Engineering an antibody Fv against a DUF1934 protein

The target is a DUF1934 domain-containing protein from a Halanaerobiaceae bacterium. The site is a stretch of strands and adjoining loops, where exposed hydrophobic side chains lie beside acidic and polar ones.

Target sequence: MKRKIALSIRNEQDFGQDNTDLLEYKTVAFLYKKNEQYYILYPDENYNGARTYIKIQPEEESIIIYRYEPELQQSFRSGRTTTGRLETPYGIFNLEIDTRSLEIDLDKGELVLRYRLYLEGKYICLNYLKISWDIL

Starting Fv: VH: QVQLVQSGAEVKKPGASVKVSCKASGYSFLVSSIHWVRQAPGQGLEWIGEFFGFLDIKNYNEKFKSKATMTVDTSTNTAYMELSSLRSEDTAVYYCASARLFRPGYGLEYWGQGTLVTVSS VL: DIQMTQSPSSLSASVGDRVTITCSASSSVDSVYWYQQKPGKAPKLLIYDASRLQSGVPSRFSGSGSGTDYTFTISSLQPEDIATYYCQQHKNNISTFGQGTKVEIK

Predicted complex (target, then binder):
Amino acid sequence: MKRKIALSIRNEQDFGQDNTDLLEYKTVAFLYKKNEQYYILYPDENYNGARTYIKIQPEEESIIIYRYEPELQQSFRSGRTTTGRLETPYGIFNLEIDTRSLEIDLDKGELVLRYRLYLEGKYICLNYLKISWDIL
Amino acid sequence: QVQLVQSGAEVKKPGASVKVSCKASGYSFLVSSIHWVRQAPGQGLEWIGEFFGFLDIKNYNEKFKSKATMTVDTSTNTAYMELSSLRSEDTAVYYCASARLFRPGYGLEYWGQGTLVTVSS
Amino acid sequence: DIQMTQSPSSLSASVGDRVTITCSASSSVDSVYWYQQKPGKAPKLLIYDASRLQSGVPSRFSGSGSGTDYTFTISSLQPEDIATYYCQQHKNNISTFGQGTKVEIK
Repeated sequence: MKRKIALSIRNEQDFGQDNTDLLEYKTVAFLYKKNEQYYILYPDENYNGARTYIKIQPEEESIIIYRYEPELQQSFRSGRTTTGRLETPYGIFNLEIDTRSLEIDLDKGELVLRYRLYLEGKYICLNYLKISWDIL
Repeated sequence: QVQLVQSGAEVKKPGASVKVSCKASGYSFLVSSIHWVRQAPGQGLEWIGEFFGFLDIKNYNEKFKSKATMTVDTSTNTAYMELSSLRSEDTAVYYCASARLFRPGYGLEYWGQGTLVTVSS
Repeated sequence: DIQMTQSPSSLSASVGDRVTITCSASSSVDSVYWYQQKPGKAPKLLIYDASRLQSGVPSRFSGSGSGTDYTFTISSLQPEDIATYYCQQHKNNISTFGQGTKVEIK
């Protein structure tokens, strides 16, 4: 199954001390279903159209976000700490992601995640990430 | 709203030192690259260095390596630059500017208002 | 260190004119950024990654280039565009500004 979607990504990052940053991105993407797994594929125009995917595994309560270049790999598993990678001008950093909550609602077309982010073992921020889509 | 607010103008004698501050509101210096840039009267922009607060990485323009010392206090969200052994040619407006790690594009998106440092005998 | 040479150092043009500023690096750089500075004010980022328009910047501003040669263009000069424009590169954790280009209305 392949469906054209209007994708919306909103991430609120809380650094503490009333320092909050908001990242928003909207694009046209494609939703694929294979067996019980779902994939959202899109070009990220903020990174020169870099190929990016979101893998959704509802039964495993697991989400993976991957951007090809510059590299970003984030894994989310409900109630678990997972690892990832982030390519920056200062090098490639190892991520740790402590997923505090993860809600998958495929009927509504919505993913809601709350997680703590660590870079090279150092705590950075609390993230409230909402990924949503409408079938076009 | 992101703001960078710098300390006020300073008048110094040759051989003295000065410490310029740059306080951020609306985001955290922890995951920001903080740059210091100077502009002498009637002159162009000159890059002094950067401080990447996440890893305490300091990169200086070689010209300023023995002149400038950059620090960041993440508890007060304030960056500092200390200039030592001041000379008359150090008279300039000193800007702080920043780029955020998690924003697309790595350019100096935010700038302080500048701090005039005057060195005269 | 990589040096950035801007050309011209100053120019005077009429409202509506196309204005072009170039920036040459002494060796290959990863990308170039363009800033506008009005008298008495801090610089403002206009273009990042050679060609990407910063949020809130009018579409008459554009940039292009790669390697050592970069170009900044104002497609139709407006009175509020009177300023000095700077290119900047960042490579190997060292940054360099061009010397600036002063743009005036004649």

Every structure and effect described here comes from a structure prediction model, with no binding measurements behind it. H: and L: mark the binder's heavy and light chains, and unprefixed residues are the target's. Numbering is sequential along each chain, not by an antibody scheme. Each variant is built on, and compared with, the best design so far, the incumbent.

Variant 1. The replacement is H:valine 31 to alanine, in CDR-H1, where the valine rests against Phe15 and Ile124. Computed binding is essentially unchanged, and the starting design stays. Alanine keeps Phe15 but loses Ile124, while H:Leu55 picks up Glu120 and L:His90 picks up Tyr90. The valine's extra bulk seems dispensable, or is compensated elsewhere.

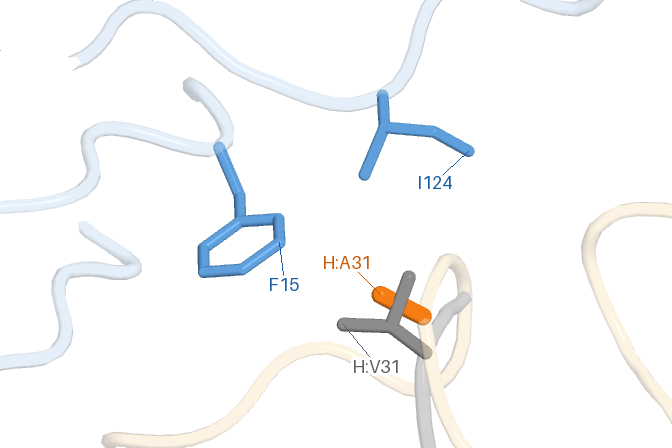
H:valine 31 to alanine beside Phe15 and Ile124, with the old side chain gray, the new one orange and target residues blue. Throughout, dashed lines are the polar contacts of just the one model drawn; the text counts only contacts that most of the models share.

Variant 2. In CDR-H3, H:leucine 101 to lysine changes a residue that lies against Thr88. The modelled interface deteriorates sharply. No reliable pose emerges, so there are no new contacts to read, but a charged side chain probably fits badly where leucine supplies nonpolar packing.

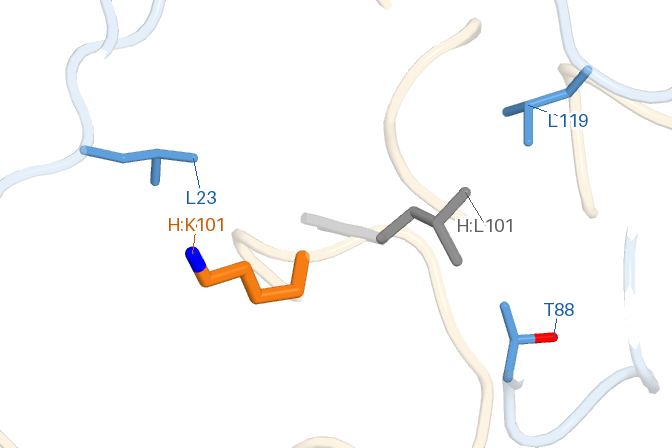
H:leucine 101 to lysine, overlaid on the earlier design's pose, with Leu23, Thr88 and Leu119.

Variant 3. This pairs H:serine 28 to glycine in CDR-H1 with H:arginine 100 to serine in CDR-H3. The original serine touches Phe15, and the arginine forms a salt bridge with Asp21. Computed binding goes up greatly, and both replacements enter the incumbent. The backbone of H:Gly28 now hydrogen-bonds to Asp21, and that of H:Gly26 to Asn19. H:Leu101 gains Tyr90, while H:Ser100 has no lasting contact. Glycine may let CDR-H1 settle against the strand, though this variant alone cannot apportion the credit.

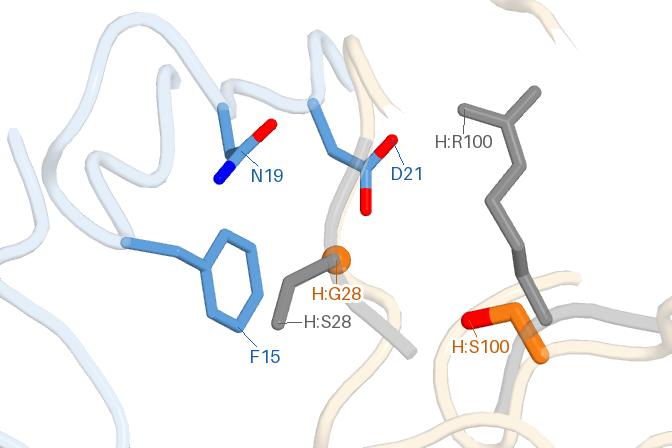
H:serine 28 to glycine and H:arginine 100 to serine, with Phe15, Asn19 and Asp21.

Variant 4. H:phenylalanine 52 to isoleucine changes a CDR-H2 residue that sits against Tyr90. This is predicted to diminish binding severely. Isoleucine still reaches Tyr90, but the pose shifts. Despite some new contacts, H:Gly28 loses its bond to Asp21, and H:Phe54 leaves Lys122 and Ile124 for Phe93. The flat ring probably sets an orientation that a branched side chain cannot hold.

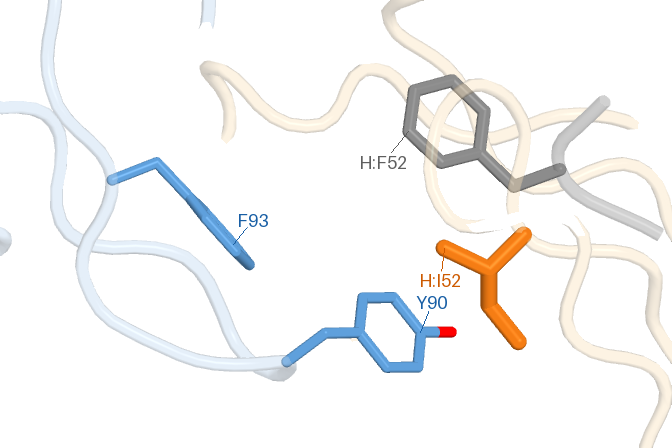
H:phenylalanine 52 to isoleucine, with Tyr90 and Phe93.

Variant 5. Here H:phenylalanine 54 to leucine accompanies H:leucine 101 to proline. The CDR-H2 phenylalanine covers Leu119, Lys122 and Ile124, and the CDR-H3 leucine meets Thr88, Tyr90 and Phe93. Computed binding goes down steeply, and the Fv cannot be placed with confidence. Lost aromatic surface, a proline-constrained loop or both could be responsible.

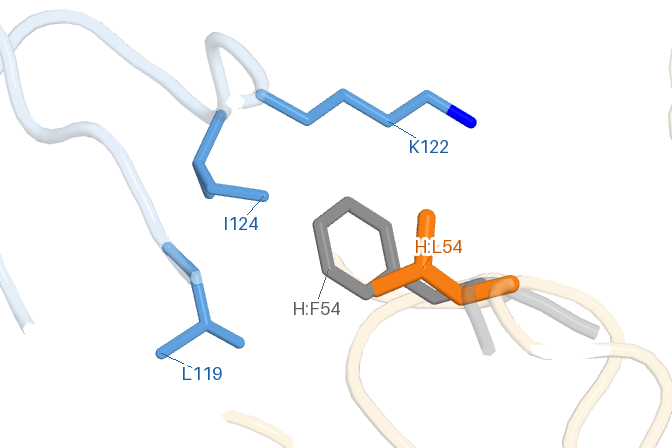
H:phenylalanine 54 to leucine, overlaid on the earlier design's pose, with Leu119, Lys122 and Ile124.

Variant 6. H:glycine 26 to serine adds a side chain where the CDR-H1 backbone hydrogen-bonds to Asn19. The modelled interface deteriorates. Serine only grazes Asn19, and the bond from H:Gly28 to Asp21 also goes, although H:Phe54 gains Glu120 and H:Phe102 gains Gln13. Glycine likely permits a loop shape that supports these backbone bonds.

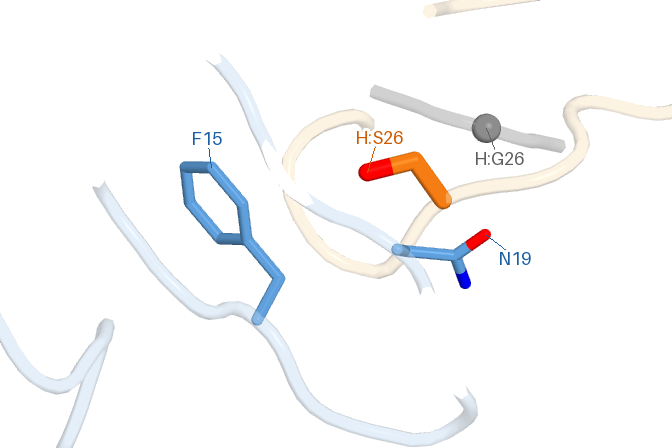
H:glycine 26 to serine near Phe15 and Asn19, with the old binder overlaid on the new pose.

Variant 7. CDR-H3 receives H:phenylalanine 102 to tyrosine and H:proline 104 to glycine. The phenylalanine lies on Leu86 and Leu117, the proline on Asn46 and Tyr47. Together they are predicted to diminish binding greatly, leaving no trustworthy pose. A hydroxyl among leucines could be costly, and glycine could loosen the loop, but the effects cannot be separated.

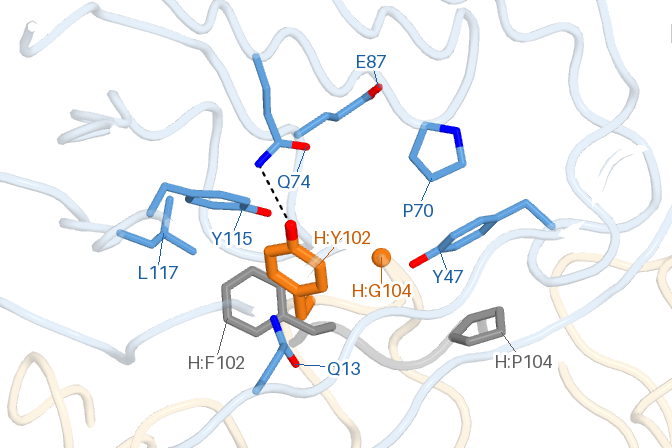
H:phenylalanine 102 to tyrosine and H:proline 104 to glycine, with surroundings including Gln13, Tyr47, Glu87 and Leu117.

Variant 8. H:leucine 101 to threonine alters the side chain touching Thr88, Tyr90 and Phe93. Computed binding goes far down, and the pose is unresolved. Threonine is shorter and more polar than leucine. Taken with the lysine result, this suggests a need for both reach and hydrophobic character.

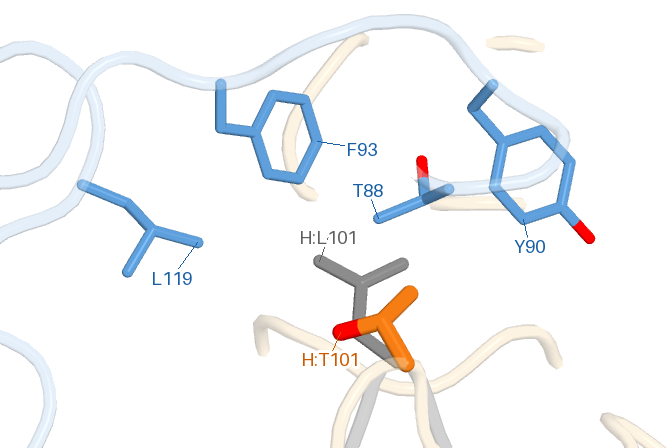
H:leucine 101 to threonine, with Thr88, Tyr90, Phe93 and Leu119.

Variant 9. In CDR-L2, the replacement is L:arginine 52 to asparagine. The arginine lies against Glu45, forming a salt bridge and a hydrogen bond to its backbone. The modelled interface improves, making this the incumbent. Asparagine merely brushes Glu45, Asn46 and Asn48, so the contacts do not explain the gain. Possibly an exposed salt bridge repays little of the cost of ordering a long side chain.

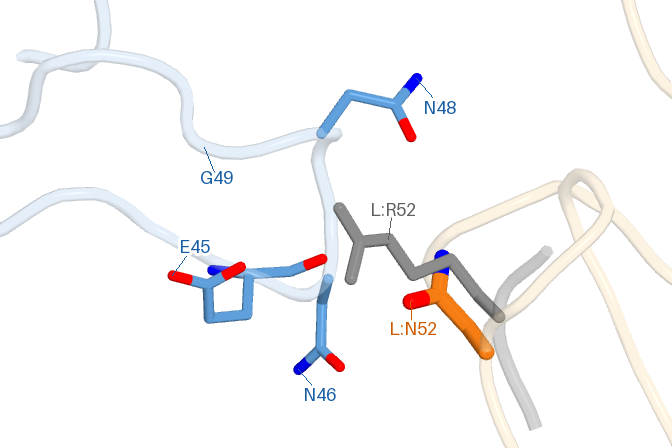
L:arginine 52 to asparagine, with Glu45, Asn46, Asn48 and Gly49.

Variant 10. H:glycine 28 to serine restores the starting residue at a position that, in this incumbent, only skims Phe15. Computed binding goes down heavily. Serine presses against Phe15, but H:Leu30 loses Ile124 and H:Leu101 loses Phe93. Because H:Ser100 stays, this isolates the value of the glycine, which may allow a closer fit across the site.

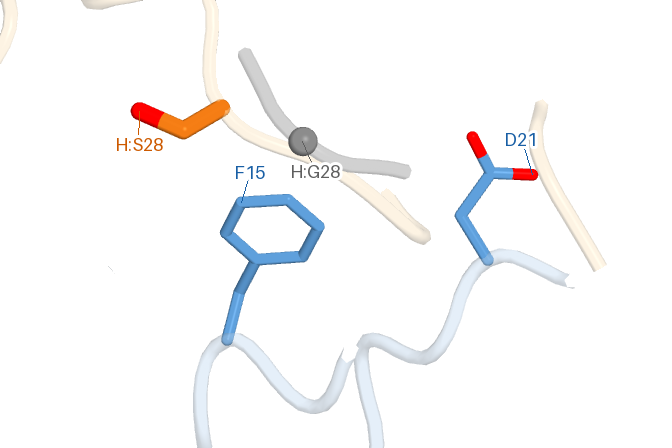
H:glycine 28 to serine, with Phe15 and Asp21.

Variant 11. H:proline 104 to alanine comes with L:serine 31 to tyrosine. The proline contacts Asn46 and Tyr47, while the CDR-L1 serine has no regular partner. The pair is predicted to diminish binding. Alanine loses hold of the target loop, and tyrosine hardly reaches Pro89. Lost proline packing is a plausible cause, though either replacement could contribute.

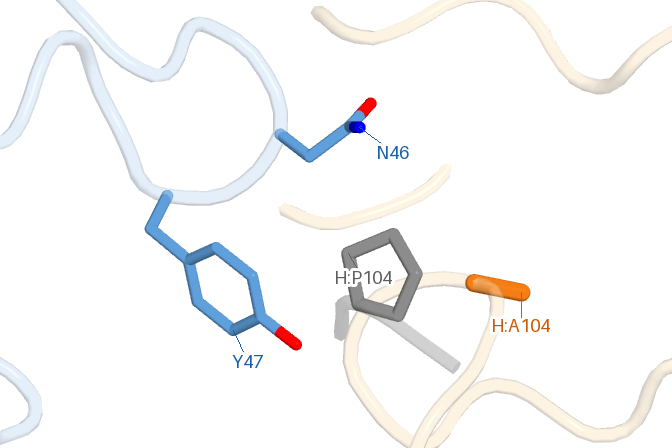
H:proline 104 to alanine, with Asn46 and Tyr47.

Variant 12. L:histidine 90 to tyrosine changes a CDR-L3 residue with no persistent target contact. Computed binding goes up, and the variant becomes the incumbent. The new ring rests on Pro89, and H:Tyr106 hydrogen-bonds to the Glu87 backbone. H:Leu55 gains Glu120, and H:Phe52 trades Phe93 for Leu119. Aromatic rings pair well with proline, which may help seat the neighbouring loops.

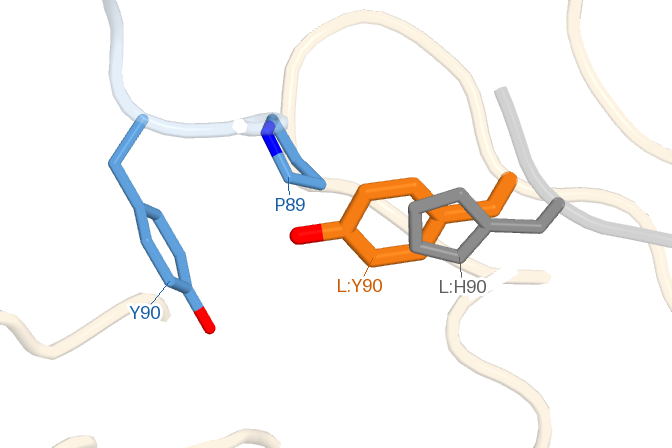
L:histidine 90 to tyrosine, with the target's Pro89 and Tyr90.

Variant 13. H:alanine 99 to leucine enlarges a CDR-H3 residue that makes no stable contact with the target. The modelled interface deteriorates markedly. Leucine scarcely meets Tyr90, and although L:Asp49 gains a hydrogen bond to Asn48, L:Tyr90 loses Pro89, H:Phe52 loses Leu119 and H:Leu55 loses Glu120. Bulk at the loop's base probably displaces its neighbours.

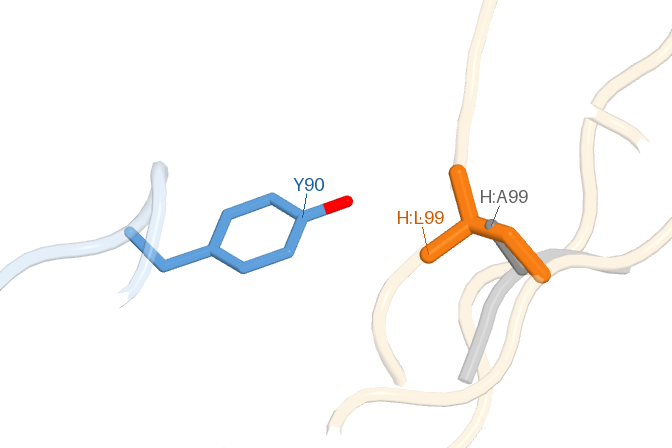
H:alanine 99 to leucine, with the target's Tyr90.

Variant 14. This combines H:leucine 55 to serine with L:serine 31 to tyrosine. The CDR-H2 leucine touches Phe93, Leu119 and Glu120, whereas the light-chain serine has no steady partner. Computed binding goes down sharply. L:Tyr31 settles on Pro89, but H:Ser55 only grazes Phe93. Among other rearrangements, H:Phe52 loses Leu119 and H:Gly28 its bond to Asp21. Uncovering the hydrophobic patch is the likely cost, although the serine is not tested alone.

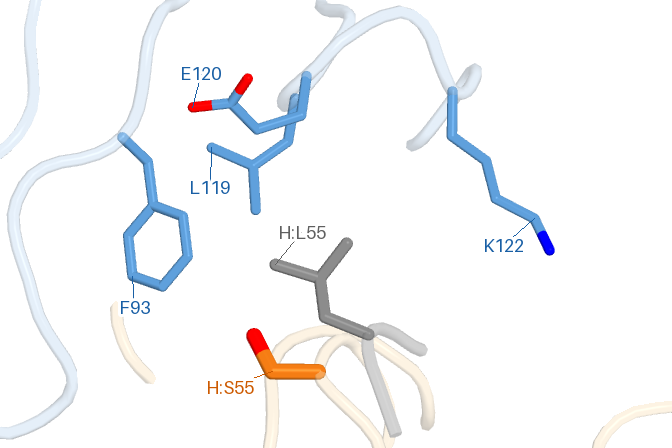
H:leucine 55 to serine, with Phe93, Leu119, Glu120 and Lys122.

Variant 15. H:proline 104 to alanine now appears alone, at the contact with Asn46 and Tyr47. It is predicted to diminish binding. Alanine keeps both partners, yet the hydrogen bonds from H:Tyr106 to Glu87 and from L:Asn52 to Asn48 disappear, and H:Phe52 leaves Leu119. Proline thus seems to matter for loop shape, beyond its own packing.

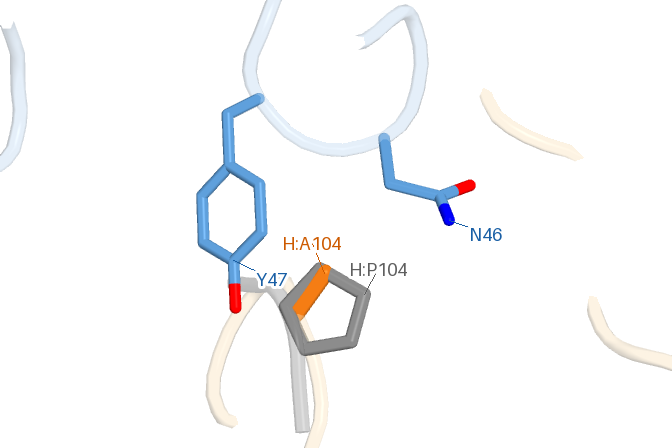
H:proline 104 to alanine beside Asn46 and Tyr47.

Variant 16. H:glycine 28 to serine is tried in the present incumbent, where the glycine backbone hydrogen-bonds to Asp21. The modelled interface deteriorates greatly. Serine exchanges that bond for contact with Phe15, and distant contacts rearrange: H:Phe52 moves from Leu119 to Phe93, H:Leu55 loses Glu120 and H:Tyr106 loses its bond to Glu87. Again, even a small side chain here appears to disturb the wider fit.

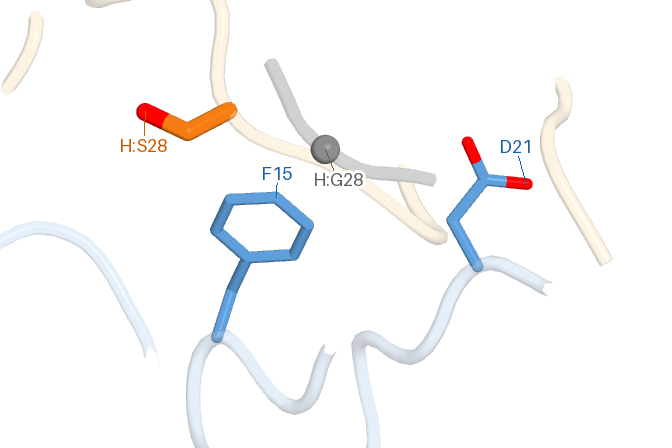
H:glycine 28 to serine beside Phe15 and Asp21.

The best design overall is variant 12, carrying H:serine 28 to glycine, H:arginine 100 to serine, L:arginine 52 to asparagine and L:histidine 90 to tyrosine. Its computed binding is far above that of the start, and its interface is confidently modelled.

Final Fv: VH: QVQLVQSGAEVKKPGASVKVSCKASGYGFLVSSIHWVRQAPGQGLEWIGEFFGFLDIKNYNEKFKSKATMTVDTSTNTAYMELSSLRSEDTAVYYCASASLFRPGYGLEYWGQGTLVTVSS VL: DIQMTQSPSSLSASVGDRVTITCSASSSVDSVYWYQQKPGKAPKLLIYDASNLQSGVPSRFSGSGSGTDYTFTISSLQPEDIATYYCQQYKNNISTFGQGTKVEIK

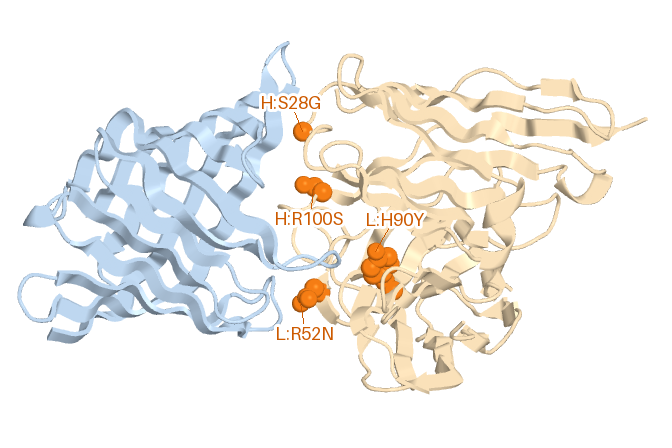
The final complex, with the target pale blue, the binder pale orange and side chains that differ from the start as orange spheres.

For this target, the predictions favor a hydrophobic centre supplied by the heavy chain. In CDR-H2, aromatic H:Phe52 and H:Phe54 join H:Leu55 to cover Tyr90, Phe93, Leu119 and Ile124. In CDR-H3, H:Leu101 meets Thr88 and Tyr90, and H:Phe102 meets Leu86 and Leu117. The evidence is firmest for H:Phe52 and H:Leu101, which are tested singly.

Around that centre, they favor glycines at H:26 and H:28 for backbone bonds to Asn19 and Asp21, a small residue at H:99 and proline at H:104. On the light chain, they prefer tyrosine at L:90 against Pro89 and asparagine over arginine at L:52 beside Asn48. The final model also has H:Ser33 and H:Glu50 hydrogen-bonding to Tyr90 and H:Arg103 forming a salt bridge with Asp21, though no variant tests these.

H:31 tolerates alanine, but the predictions argue against putting polar residues in the hydrophobic centre, adding side chains to the CDR-H1 glycines, crowding the base of CDR-H3 or removing its proline. They also caution against keeping an arginine merely because it forms a salt bridge.